The target was 4a-hydroxytetrahydrobiopterin dehydratase from Aliicoccus persicus.

Target sequence: MSVMEQVKKLEDKDWVLKNDDLIVKKFTFENHLDGANFAKKVSVYAEAVIHHPEIRIGYKEVTVGWRTYSEDGLTEKDVAGAKATDRLFKVMF

Starting nanobody, numbered sequentially rather than by an antibody scheme: QVQLQESGGGLVQAGGSLRLSCAASGSIENILFNGWYRQAPGKEREQVAGIYETGGTDYADSVKGRFTISRDNDTVYLQMNSLKPEDTAVYYCAAVAFGESPDVVFYLYWGQGTQVTVSS

Structure prediction before any mutation:
Amino acid sequence: MSVMEQVKKLEDKDWVLKNDDLIVKKFTFENHLDGANFAKKVSVYAEAVIHHPEIRIGYKEVTVGWRTYSEDGLTEKDVAGAKATDRLFKVMF
Amino acid sequence: QVQLQESGGGLVQAGGSLRLSCAASGSIENILFNGWYRQAPGKEREQVAGIYETGGTDYADSVKGRFTISRDNDTVYLQMNSLKPEDTAVYYCAAVAFGESPDVVFYLYWGQGTQVTVSS
Repeated sequence: MSVMEQVKKLEDKDWVLKNDDLIVKKFTFENHLDGANFAKKVSVYAEAVIHHPEIRIGYKEVTVGWRTYSEDGLTEKDVAGAKATDRLFKVMF
Repeated sequence: QVQLQESGGGLVQAGGSLRLSCAASGSIENILFNGWYRQAPGKEREQVAGIYETGGTDYADSVKGRFTISRDNDTVYLQMNSLKPEDTAVYYCAAVAFGESPDVVFYLYWGQGTQVTVSS
């Protein structure tokens, strides 16, 4: 299954493709500290695999964006990151 | 504690091949990612190859077309072909596993490393 076929499946899970090189999803929380803790745990995954997302923490809201800067598009790293992000959210909440 | 152990390193002439293996001392559930890393003297550790839960693979530019990562259930391999002196380094395997616990979500396992030396 190609990277882009996998991205299409992630769009069914509310990930949004932007400019063919970034997949982004917004997560909402009952309290602000849950969002901050979620963002920290996404970063634990990122450090382990040495591939890092853009993370924006707003009030009770976290936006996570995966992309591969050294390529002209999304890679397996971005798909794996998005899947790990969704699994983390499901386990924590 | 489960630990990873590399094998298959050694001395080889430029142009030669080696196959590294990585085995766990016990069972690791829910592996999301297996990786090979290397560190040469005076340099930072770099990711050489990775294989994701999906079977998708990724490689550093310096090894594309020469190295192949694979996984056979309990063992991860790195086939290294067309070796160059600049491939000389200690090679480490690693695994990232999903813990399914809110307290500890991701587990990281490292091997102790195996020396690969490529002579001219």

Every structure and binding outcome here came from prediction, not measurement.

## Step 1

D58->L, in the binder's CDR2, was computed to be unfavorable against the starting design. The aspartate had lain against target K77 and formed a salt bridge with it. The variant could not be placed reliably, but leucine cannot pair charges, which probably explained the loss.

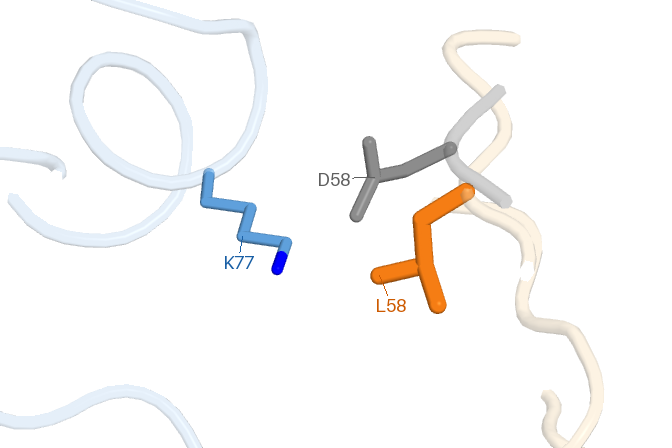
D58->L beside target K77, with the old side chain gray, the new one orange and the target residue blue. Here and below, any dashes link polar atoms that lie close in one sampled model; the text goes by what most predictions agree on, which may be fewer bonds.

## Step 2

T54->S in CDR2, with F98->D and L108->P in CDR3, scored far below the starting design. Binder F98 had rested on target R87 and V91, whereas T54 and L108 had only grazed the target. No dependable structure emerged, and the three effects could not be separated.

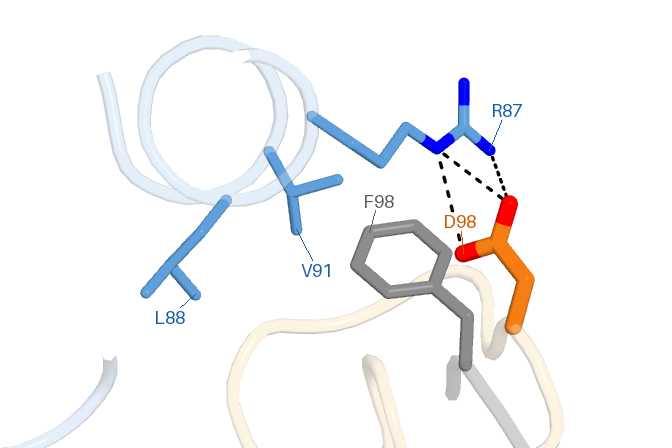
F98->D near target R87, L88 and V91.

## Step 3

F33->W in CDR1, paired with F98->D, gave a predicted loss. Binder F33 had contacted target V49, and the variant's binding mode was uncertain. Aspartate at 98 had now appeared in two losses, suggesting that a small charged group was a poor substitute for a nonpolar ring there.

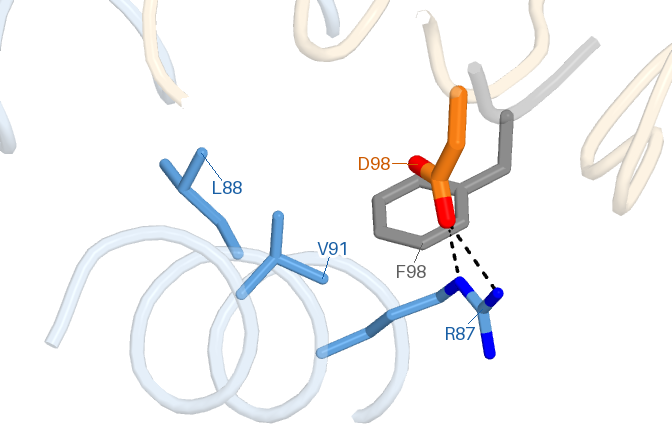
The F98->D replacement with target R87, L88 and V91.

## Step 4

F98->L alone was predicted to stabilize the complex and became the current lead. Leucine kept the contacts with target R87 and V91 and added L88, so its branched shape may have fitted this helical patch better than a flat ring.

Elsewhere in the binder, V104 gained a backbone hydrogen bond to target K41 and contact with V91, while T54 reached target K83. Binder P102 and V105 left target V91 and L88, respectively.

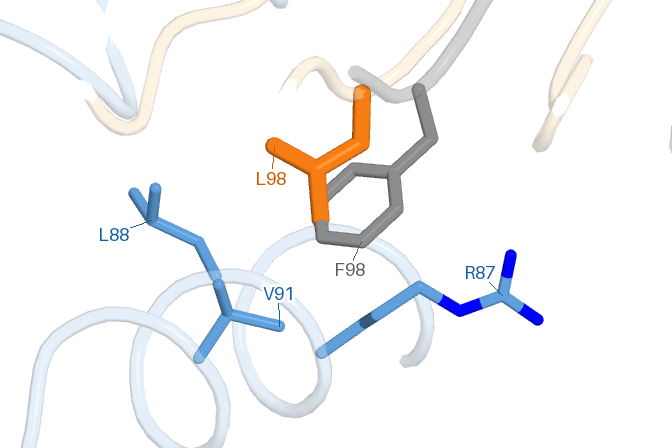
F98->L beside target R87, L88 and V91.

## Step 5

F33->W, with E53->N and G56->Y in CDR2, scored below the current lead. Tryptophan still met target V49, and tyrosine lay against target E76 and K77. The neutral asparagine, however, gave up the salt bridge to target R87, a plausible cost that the added bulk apparently did not repay.

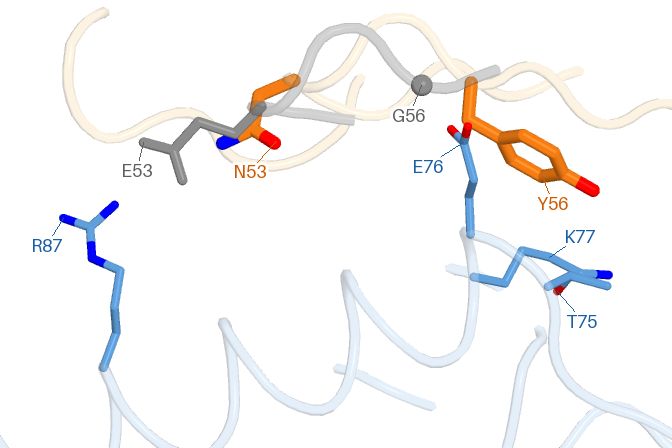
G56->Y and E53->N with target T75, E76, K77 and R87.

## Step 6

F33->H, Y52->F and V104->A, one in each CDR, produced a large predicted gain and were all carried forward. Without its hydroxyl, the ring at 52 retained target K77 and A80 and also reached V49 and H51. Nearby, binder T54 gained a hydrogen bond to the backbone of target E76.

Binder H33 and A104 kept their predecessors' contacts. The clearest structural change was therefore in CDR2, although no replacement was tested alone.

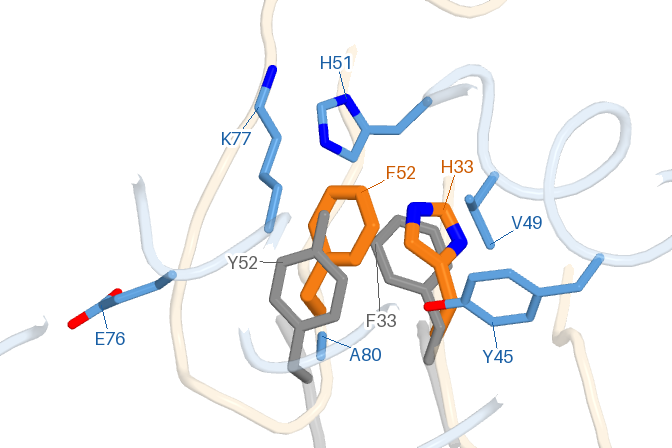
Y52->F and F33->H with target V49, H51, K77 and A80.

## Step 7

E53->D, with G99->T and F106->L in CDR3, was predicted to be harmful. Aspartate preserved the salt bridge to target R87, and threonine found no lasting partner. Leucine at 106 kept target Y45 and L88 but traded K41 and A84 for V44. Binder F52 and T54 also lost target H51 and E76, respectively, so the cost may have been spread across both loops.

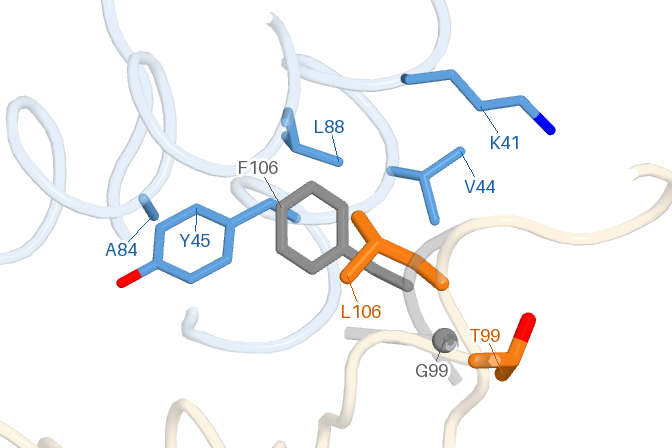
F106->L and G99->T with target K41, V44, Y45, A84 and L88.

## Step 8

F52->L with G99->S was computed to be strongly unfavorable. Leucine touched target E76 and A80 but no longer V49, H51 or K77, and binder T54 lost its hydrogen bond. Serine, like glycine, only brushed target V91, which made the missing ring the likelier cause.

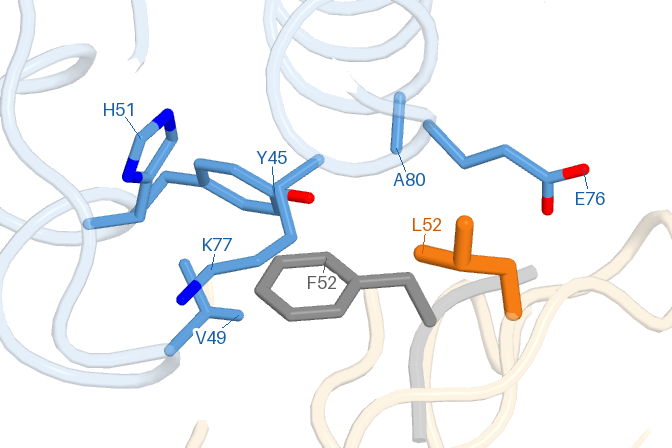
F52->L among target V49, H51, E76, K77 and A80.

## Step 9

L98->R and G99->S together scored far below the current lead. The leucine had sat against target R87 and L88, and no reliable arrangement was found for the variant. A positive charge beside target R87 may have been repelled, though serine's share remained unknown.

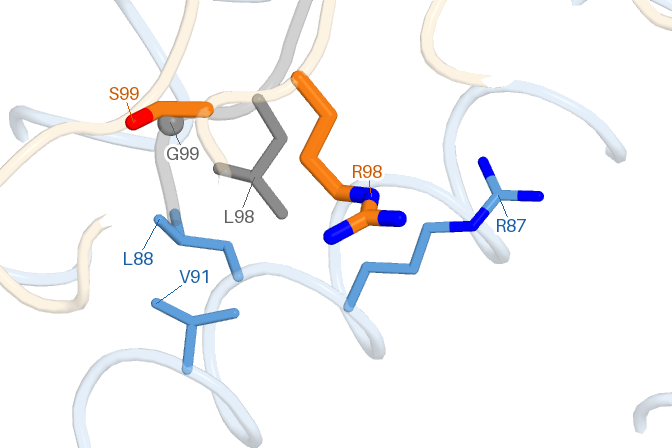
L98->R and G99->S near target R87, L88 and V91.

## Step 10

F52->T with A104->Y led to a large predicted loss. Of the phenylalanine's partners, threonine retained only target A80. Tyrosine reproduced alanine's backbone hydrogen bond to target K41 and its contacts with V91 and M92. As in step 8, binder T54 let go of target E76, hinting that the ring at 52 helped seat CDR2.

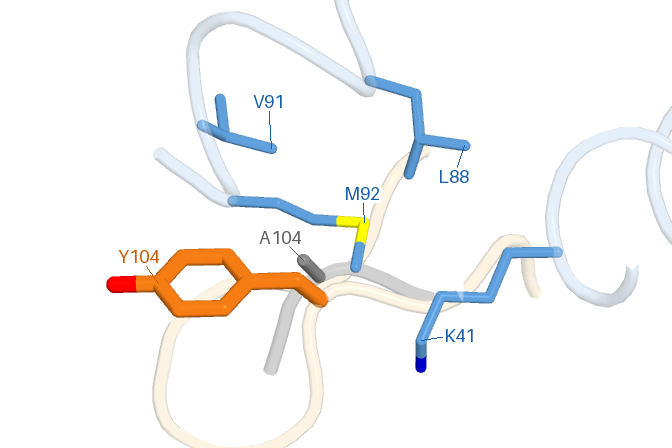
A104->Y with target K41, L88, V91 and M92.

## Step 11

T54->E, G99->R and F106->L were predicted to destabilize the complex greatly. Glutamate formed a salt bridge with target K83 but surrendered threonine's hydrogen bond and its fit against target E76, V79 and A80. Arginine made no persistent contact, and leucine reached only target V44 and Y45. New charge pairs, including binder E100 with target R87, seemingly could not compensate.

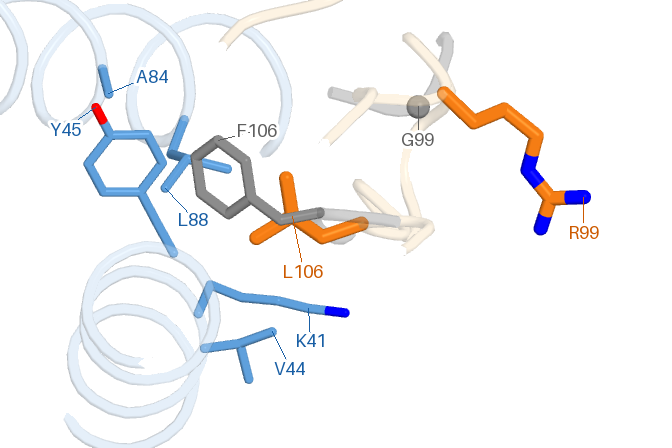
F106->L and G99->R with target K41, V44, Y45, A84 and L88.

## Step 12

L32->M in CDR1, with G56->Q and A104->N, scored far below the current lead. Methionine added target A84, and glutamine lay along target E76 and K77, hydrogen bonding to the E76 backbone. Asparagine lost the hold on target K41, V91 and M92, and binder F106 left target K41 and A84. A displaced CDR3 was one possible explanation.

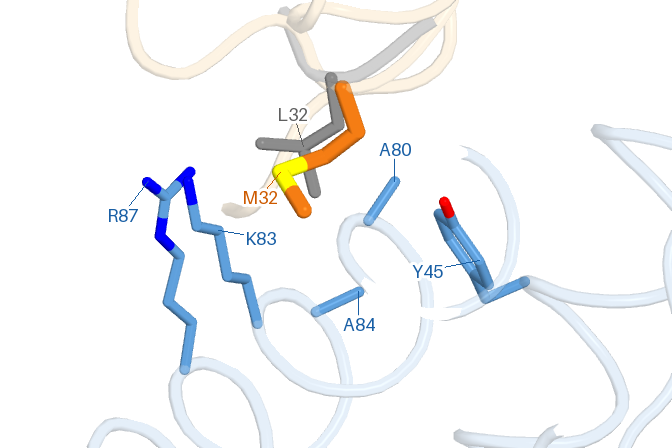
L32->M among target Y45, A80, K83, A84 and R87.

## Step 13

L32->A and V105->A were computed to be favorable, and both entered the current lead. Position 32 gave up target R87 and now only skimmed Y45. In CDR3, A105 settled against target K41, binder D103 formed a salt bridge with that lysine, and binder L98 regained target V91. Smaller side chains may have let the loop sit better, although binder F106 lost target K41.

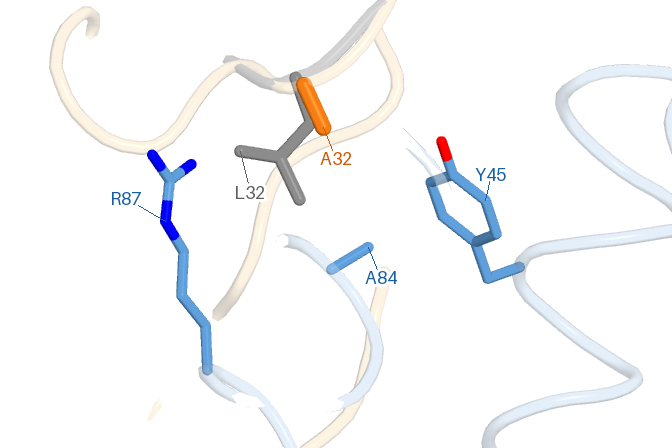
L32->A beside target Y45, A84 and R87.

## Step 14

V96->I, at the start of CDR3, brought a predicted loss. Valine had contacted both A48 and V49 of the target, while isoleucine met only A48. Both are nonpolar and branched, so the extra carbon probably spoiled a close fit.

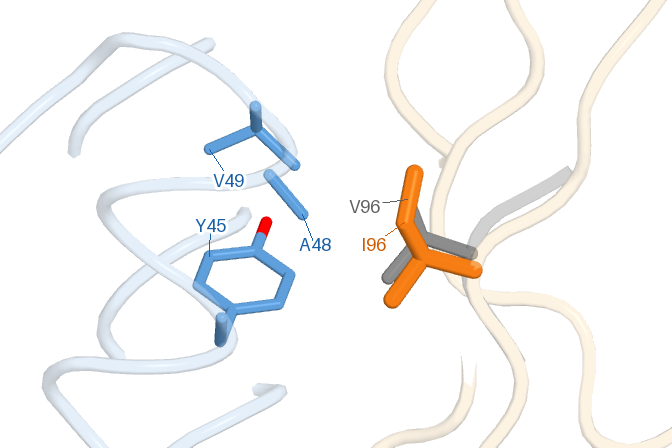
V96->I with target Y45, A48 and V49.

## Step 15

F106->L, now on its own, was predicted to be very harmful. Leucine kept target Y45 but exchanged A84 for V44 and L88. Binder D103 lost its salt bridge to target K41, and binder E53 switched from target R87 to K83. The ring apparently bridged two target helices in a way leucine could not, which may also have mattered in steps 7 and 11.

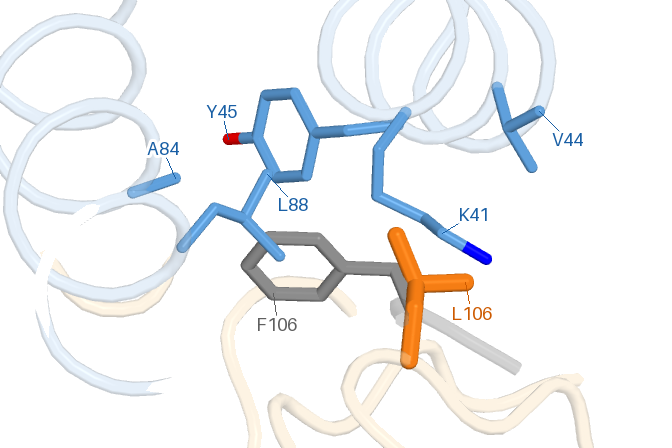
F106->L among target K41, V44, Y45, A84 and L88.

## Step 16

E53->R, G56->N and L98->D were computed to be highly unfavorable. Binder E53 had paired with target R87, G56 had hydrogen bonded to target E76, and L98 had covered target R87, L88 and V91. With no trustworthy structure for the variant, charge repulsion at 53 and lost nonpolar contact at 98 remained inferences.

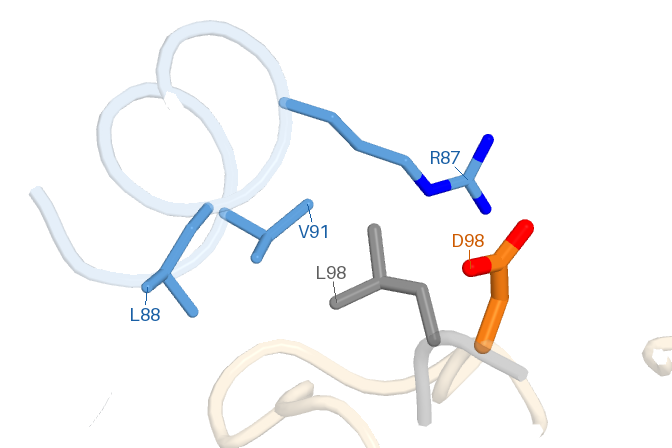
L98->D near target R87, L88 and V91.

## Step 17

G55->L, G56->F and L98->M scored far below the current lead. Methionine kept the same target partners, and L55 had none that persisted. Phenylalanine leaned on target E76 and K77 without glycine's backbone hydrogen bond, while binder T54 lost its bond to the E76 backbone, though it still bonded to that residue. Filling both glycine positions may have distorted CDR2.

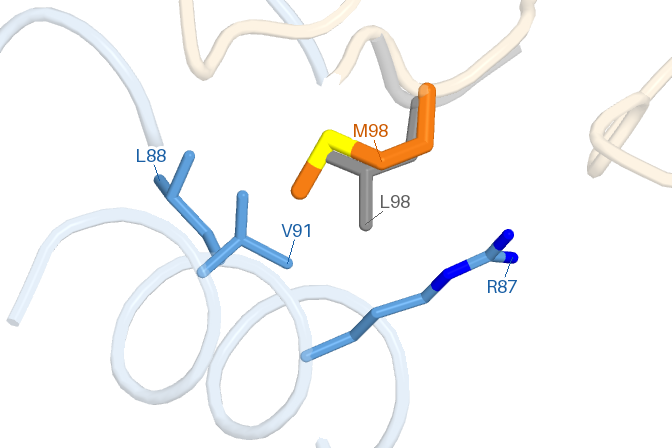
L98->M beside target R87, L88 and V91.

## Step 18

G56->S alone was predicted to destabilize the complex. Serine touched target E76, but glycine's backbone hydrogen bond to it disappeared. Every variant with a side chain here had scored lower, consistent with the loop needing glycine's conformational freedom.

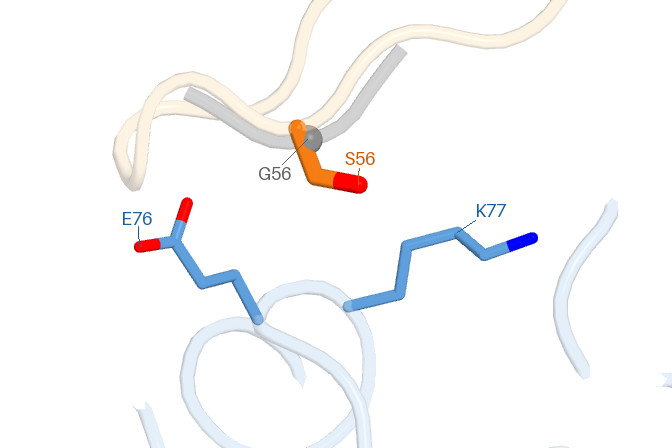
G56->S with target E76 and K77.

## Final design

The best design was the lead from step 13, which scored far above the start and had a confidently predicted interface. It carried L32->A, F33->H, Y52->F, F98->L, V104->A and V105->A.

Final sequence: QVQLQESGGGLVQAGGSLRLSCAASGSIENIAHNGWYRQAPGKEREQVAGIFETGGTDYADSVKGRFTISRDNDTVYLQMNSLKPEDTAVYYCAAVALGESPDAAFYLYWGQGTQVTVSS

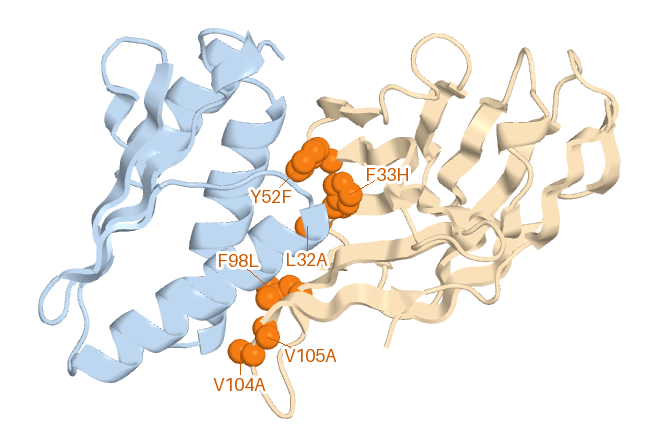
The final complex, with the target pale blue, the binder pale orange and side chains that differ from the start as orange spheres.

## What the predictions favored

The predictions favored closely fitted nonpolar side chains on the binder: phenylalanine at 52 against target V49, H51, K77 and A80, phenylalanine at 106 across target Y45 and A84, leucine at 98 on target R87, L88 and V91, and valine at 96 on target A48 and V49. Shape seemed decisive, since exchanging phenylalanine for leucine was a predicted gain at 98 and a large predicted loss at 106.

Around these, acidic binder residues E53, D58 and D103 paired with target R87, K77 and K41, respectively. Binder T54 and G56 hydrogen bonded to target E76, and the backbone of A104 to target K41. Histidine at 33 and alanines at 32, 104 and 105 were favored only as parts of combinations.

Single replacements argued against removing the charge at 58, adding a side chain at 56, enlarging 96 or losing the ring at 106. Combined replacements argued, less directly, against a charge at 98, a non-aromatic residue at 52 or loss of the acid at 53.